# Side-chain replacements in an antibody against a YCII-related protein

The starting design was an antibody Fv, modelled with its loops spread over the loops and a neighbouring helix of a YCII-related protein from Chitinophagaceae. All structures and outcomes here were computed, not measured, and real binding may differ.

Target sequence: MSNPAFAFTSPEIMTKLATIKPYVLVVLTKGENYGLSDTPRIIQSEHLPYIFDQRRDNEMVLTMPVMDNNTDLAAICIYNTKDKAEVKRLMDSDPAIRAGVFNYEIVTGMGLPGDKLP

Starting design: VH: EVQLVESGGGLVQPGGSLRLSCAASGFTISDYAMNWVRQAPGKGLEWVGEIYNERIGGTTHYAESVKGRFTISRDDSKNSLYLQMNSLKTEDTAVYYCARLPGHIPRSLSKDDGRDPWGQGTTVTVSS VL: DIVMTQTPLSLSVTPGQPASISCKSSQSLSMVFVPNQLNWVLQKPGQSPQRLIYEASNRFSGVPDRFSGSGSGTDFTLKISRVEAEDVGVYYCMQNYGLPTFGQGTKLEIK

Numbering runs sequentially along each chain, and antibody residues are always marked heavy or light. Heavy Ala33 and Tyr52 rested against target Leu36, while heavy His104 lay against target Lys30, Tyr34 and Asp72. Light Phe33 met a hydrophobic patch formed by target Ile43, Leu48 and Pro65, and light Glu55 made a salt bridge with target Lys30. This design was the first baseline, the running best on which each trial was built and judged.

## Heavy p.Leu109Phe + light p.Phe33Asn + light p.Ser57Arg

With these three replacements, predicted binding deteriorated sharply relative to the baseline. Light Phe33 had covered the hydrophobic patch, light Ser57 had hydrogen-bonded to target Asn69, and heavy Leu109 had made no lasting contact. A small polar amide is a plausible misfit for that patch, but the variant could not be placed reliably, so the cause remained uncertain. The baseline was kept.

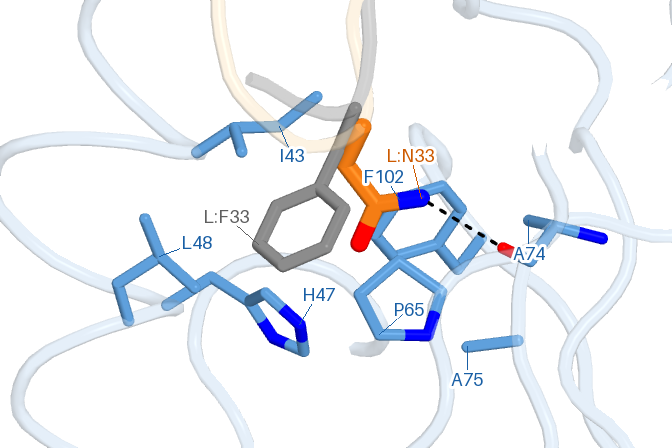
Light p.Phe33Asn, with the old side chain gray, the new one orange, and target residues including Ile43, Leu48 and Pro65 blue. These views use one predicted model apiece and draw its polar contacts as dashes; some don't hold up in repeat predictions, and the text doesn't count them.

## Heavy p.Arg55Ile + light p.Pro35Asn + light p.Leu99Pro

The computed verdict on this trio was improved binding. Heavy Ile55 gave up the arginine's hydrogen bonds and its salt bridge with target Glu32, but still touched target Glu32 and Ala99. Light Asn35 hydrogen-bonded to target Tyr34 and the Val66 backbone, where proline, which cannot donate such bonds, had made only glancing contacts. Light Pro99 settled against target Ser37. No replacement could be credited alone, and all three entered the baseline.

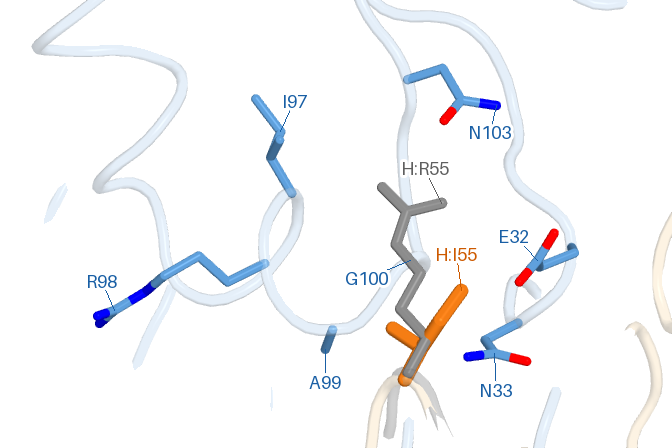
Heavy p.Arg55Ile beside target Glu32, Ala99 and Asn103.

## Light p.Met31Phe + light p.Glu55Tyr

The modelled grip of this double variant loosened greatly. Flexible light Met31 had touched target Pro40, Ile43 and Gln44, whereas the rigid ring reached only Gln44 and Leu48. Light Tyr55 leaned on target Tyr34 but, being neutral, lost the salt bridge to target Lys30. Either change could have been costly, and neither was retained.

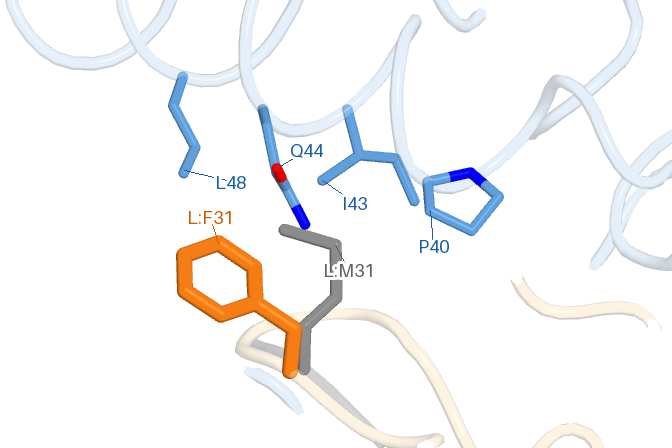
Light p.Met31Phe with target Pro40, Ile43, Gln44 and Leu48.

## Heavy p.Ile55Asn + light p.Phe33Leu

With this pair, predicted binding stayed about level with the baseline, which was kept. Heavy Asn55 lost the isoleucine's contacts. Light Leu33 held target Ile43, Pro65 and Phe102 and gained a backbone hydrogen bond to target Tyr34, but no longer reached His47, Leu48 or Ala75. A somewhat smaller hydrophobic group thus appeared tolerable, at least in this pairing.

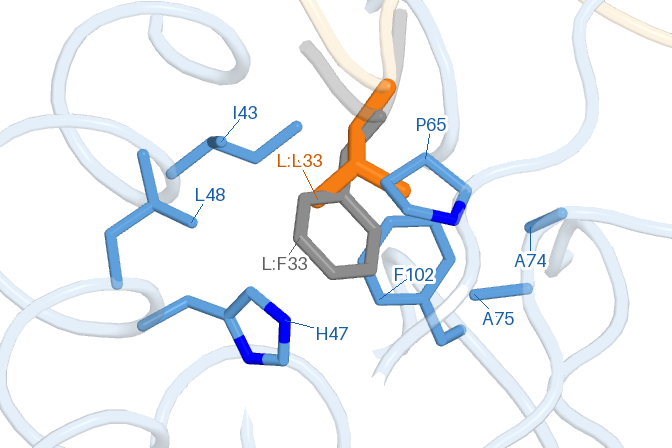
Light p.Phe33Leu among target Ile43, His47, Leu48, Pro65 and Phe102.

## Heavy p.Ala33Phe + light p.Asn35His + light p.Glu55Tyr

The verdict on these replacements was greatly reduced binding in the prediction, and they were dropped. They enlarged the side chain facing target Leu36, altered the residue bonded to target Tyr34 and Val66, and removed the charge paired with target Lys30. No dependable model of the complex emerged to show which mattered.

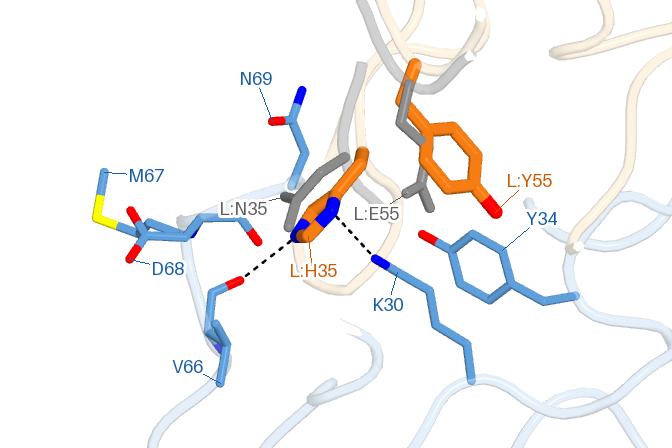
Light p.Asn35His + light p.Glu55Tyr near target Lys30, Tyr34, Val66 and Asn69.

## Heavy p.Ala33Thr

The predicted grip of the heavy p.Ala33Thr variant loosened, so alanine stayed. Both side chains touched target Leu36, and the contacts alone did not explain the loss. Threonine's extra bulk and hydroxyl may have suited this nonpolar spot less well than a lone methyl group.

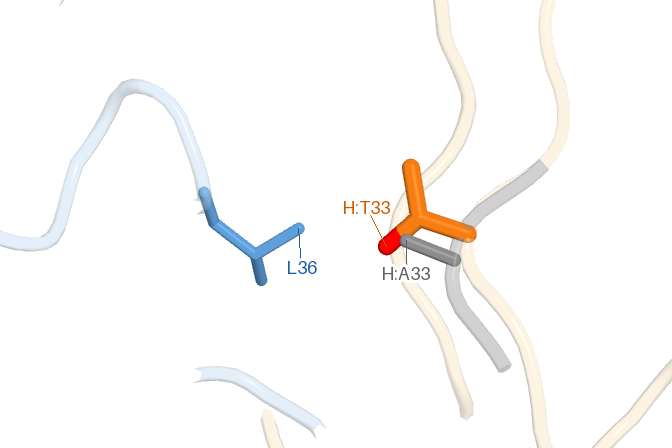
Heavy p.Ala33Thr next to target Leu36.

## Heavy p.Ile56Leu

With heavy p.Ile56Leu, computed binding improved over the baseline. Leucine kept the contact with target Ala99 and added one with target Asn33, although heavy Ile55 let go of target Glu32. Because the two residues are isomers, the gain probably came from shape, with leucine branching one carbon farther from the backbone. The replacement was carried forward.

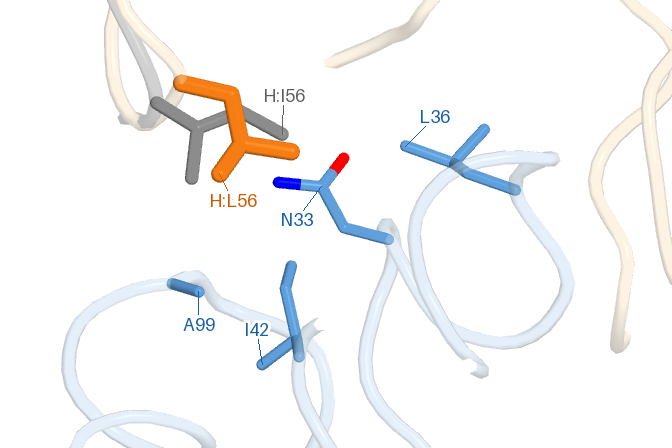
Heavy p.Ile56Leu with target Asn33, Leu36, Ile42 and Ala99.

## Heavy p.Gly103Phe + light p.Tyr97Val

The modelled verdict on this pair was much weaker binding. Heavy Gly103 had grazed target Tyr34 and Gly35, yet phenylalanine found no stable partner. Light Val97 only brushed target Pro40, where tyrosine had packed, and heavy His104 lost target Tyr34. Aromatic rings pack well against proline, so either the missing ring or a disturbed heavy loop could have been responsible. The baseline stood.

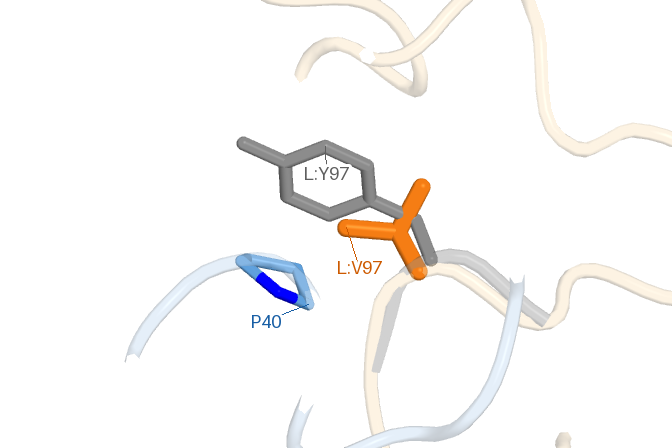
Light p.Tyr97Val beside target Pro40.

## Heavy p.Ala33Trp + light p.Tyr97Gln + light p.Gly98Ser

The expected grip of this triple variant loosened markedly, and it was set aside. Heavy Trp33 reached beyond target Leu36 to Asn33, Asp38 and Ile42, but heavy Tyr52 lost its packing on target Leu36 and its bonds to the target backbone. Light Gln97 gave up target Pro40, while light Ser98, like glycine, hardly met target Ser37. The bulky indole may have won its contacts by displacing a useful neighbour.

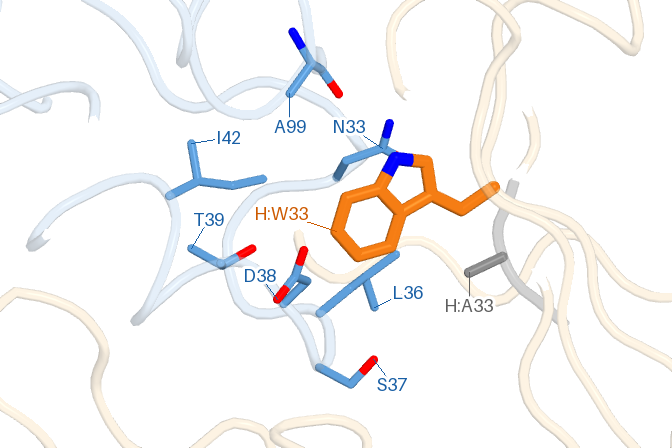
Heavy p.Ala33Trp amid target Asn33, Leu36, Asp38 and Ile42.

## Heavy p.His104Glu + light p.Phe33Val + light p.Gln37Tyr

With this combination, predicted binding fell far below the baseline, which remained in place. Heavy Glu104 left the histidine's site at target Lys30, Tyr34 and Asp72 for Leu36 and Ser37, perhaps repelled by the aspartate. Light Val33 covered less of the hydrophobic patch, and heavy Arg107 came close to the similarly charged target Lys30. Light Tyr37 added packing around target Tyr34, the glutamine's hydrogen-bond partner, without rescuing the set.

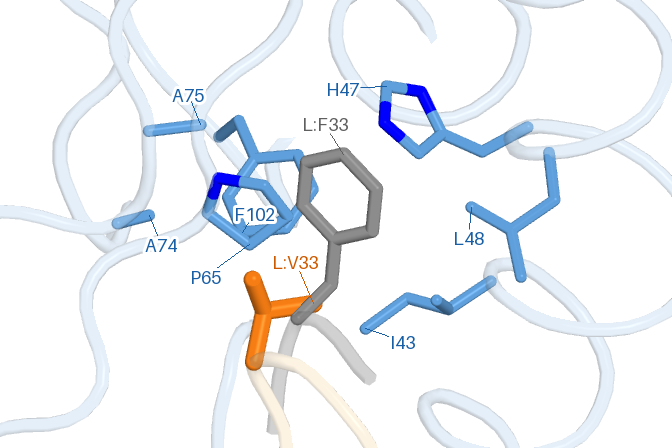
Light p.Phe33Val with target Ile43, Leu48, Pro65 and Phe102.

## Heavy p.Gly57Asp + heavy p.Pro102Gly

The computed verdict on these two replacements was stronger binding, and both joined the baseline. Neither old residue had held the target steadily; heavy Asp57 did not either, and heavy Gly102 merely skimmed it. Nearby, however, heavy Gly103 and His104 gained backbone-to-backbone hydrogen bonds with target Tyr34 and Glu32, respectively. Removing proline's constraint may have let the loop settle, although a contribution from the aspartate could not be excluded.

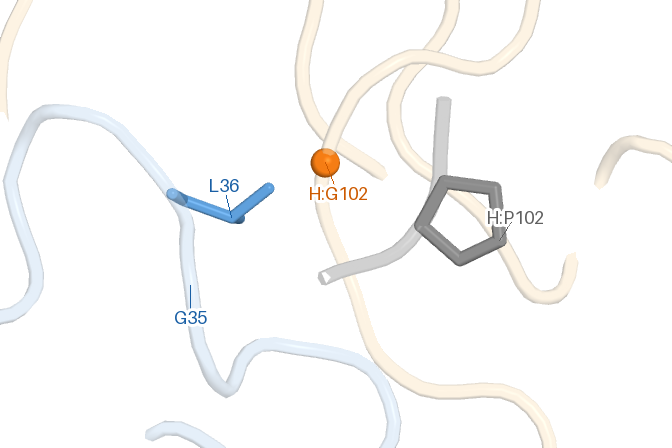
Heavy p.Pro102Gly near target Gly35 and Leu36.

## Heavy p.Leu56Thr + light p.Tyr97Leu

The modelled grip of this variant slackened greatly, and it was discarded. The shorter heavy Thr56 scarcely reached target Asn33 and Ala99, which leucine had packed against, and heavy Asn53 and Ile55 also lost their holds on those residues. Light Leu97 still touched target Pro40. The contacts pointed toward the threonine, but did not clear the loss of the aromatic ring.

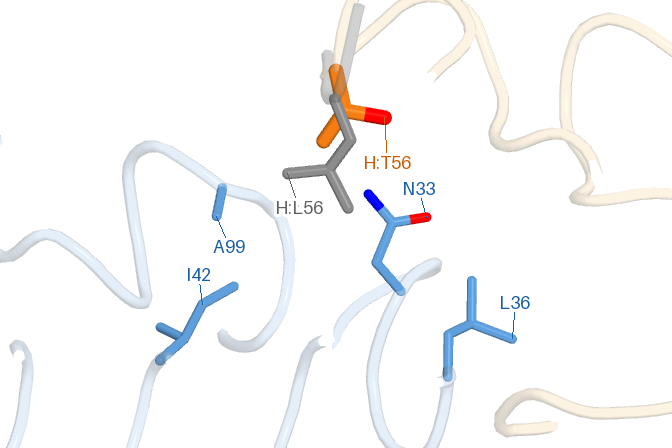
Heavy p.Leu56Thr beside target Asn33 and Ala99.

## Heavy p.Gly103Trp

With heavy p.Gly103Trp, predicted binding deteriorated steeply from the baseline. Tryptophan lay against target Tyr34, Gly35, Thr39 and Pro40, and the backbone hydrogen bond shifted from Tyr34 to Gly35. Meanwhile heavy Ala33 lost target Leu36, and heavy His104 lost target Lys30. Making room for the ring apparently disturbed the surrounding interface, so glycine was retained.

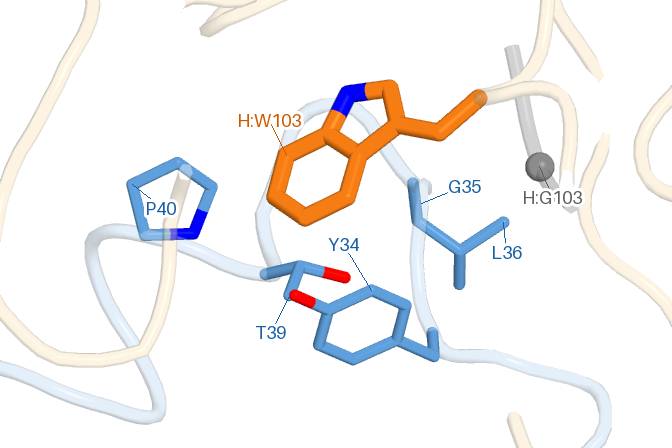
Heavy p.Gly103Trp with target Tyr34, Gly35, Thr39 and Pro40, the old binder superimposed on the new pose.

## Heavy p.Asp31Ser + light p.Pro99Leu

The predicted verdict on this pair was essentially unchanged binding, and the baseline was kept. Heavy Ser31, like aspartate, only grazed target Glu32. Restoring light Leu99 weakened the contact with target Ser37, suggesting that this contact had mattered little in the earlier gain.

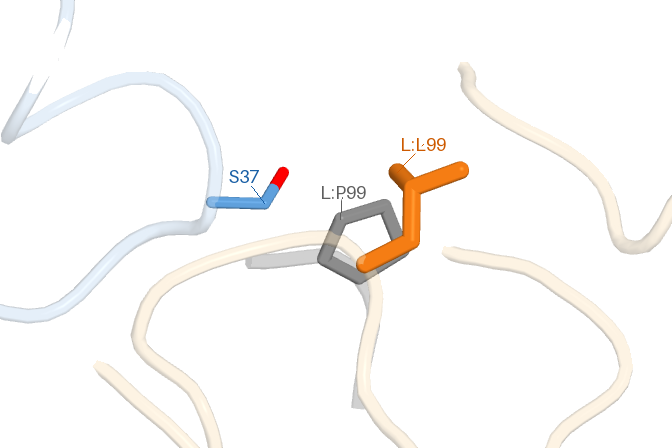
Light p.Pro99Leu next to target Ser37.

## The resulting design and what the target favored

The best design carried heavy p.Arg55Ile + p.Ile56Leu + p.Gly57Asp + p.Pro102Gly and light p.Pro35Asn + p.Leu99Pro. It was predicted to bind far better than the start, with a confidently modelled interface.

Final design: VH: EVQLVESGGGLVQPGGSLRLSCAASGFTISDYAMNWVRQAPGKGLEWVGEIYNEILDGTTHYAESVKGRFTISRDDSKNSLYLQMNSLKTEDTAVYYCARLGGHIPRSLSKDDGRDPWGQGTTVTVSS VL: DIVMTQTPLSLSVTPGQPASISCKSSQSLSMVFVNNQLNWVLQKPGQSPQRLIYEASNRFSGVPDRFSGSGSGTDFTLKISRVEAEDVGVYYCMQNYGPPTFGQGTKLEIK

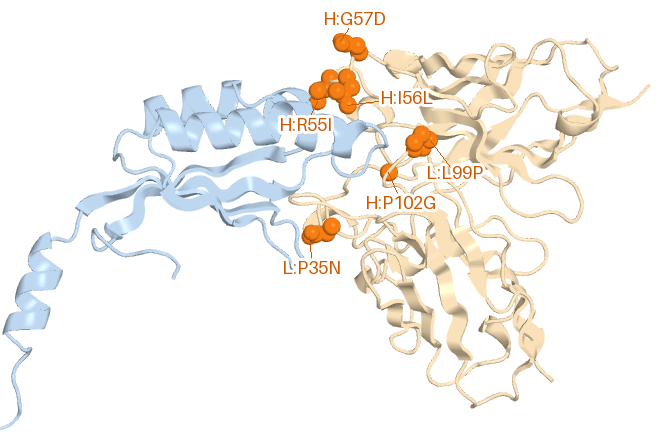
The whole final complex, with the target pale blue, the binder pale orange, and side chains that differ from the start as orange spheres.

On the light chain, the predictions favored a sizeable hydrophobic residue at position 33, phenylalanine or possibly leucine, against target Ile43, Pro65 and Phe102. The best design also had light Met31 along the target helix, light Asn35 bonded to target Tyr34, acidic light Glu55 opposite target Lys30, and aromatic light Tyr97 on target Pro40. These preferences all rested on combined replacements.

On the heavy chain, single replacements supported a small alanine at 33, leucine at 56 and glycine at 103. Heavy Tyr52 and His104 supplied both ring packing and hydrogen bonds, and flexible heavy Gly102 appeared to help its loop pair with the target backbone. The predictions argued most clearly against added bulk at heavy 33 and 103, where new contacts came at the expense of established ones.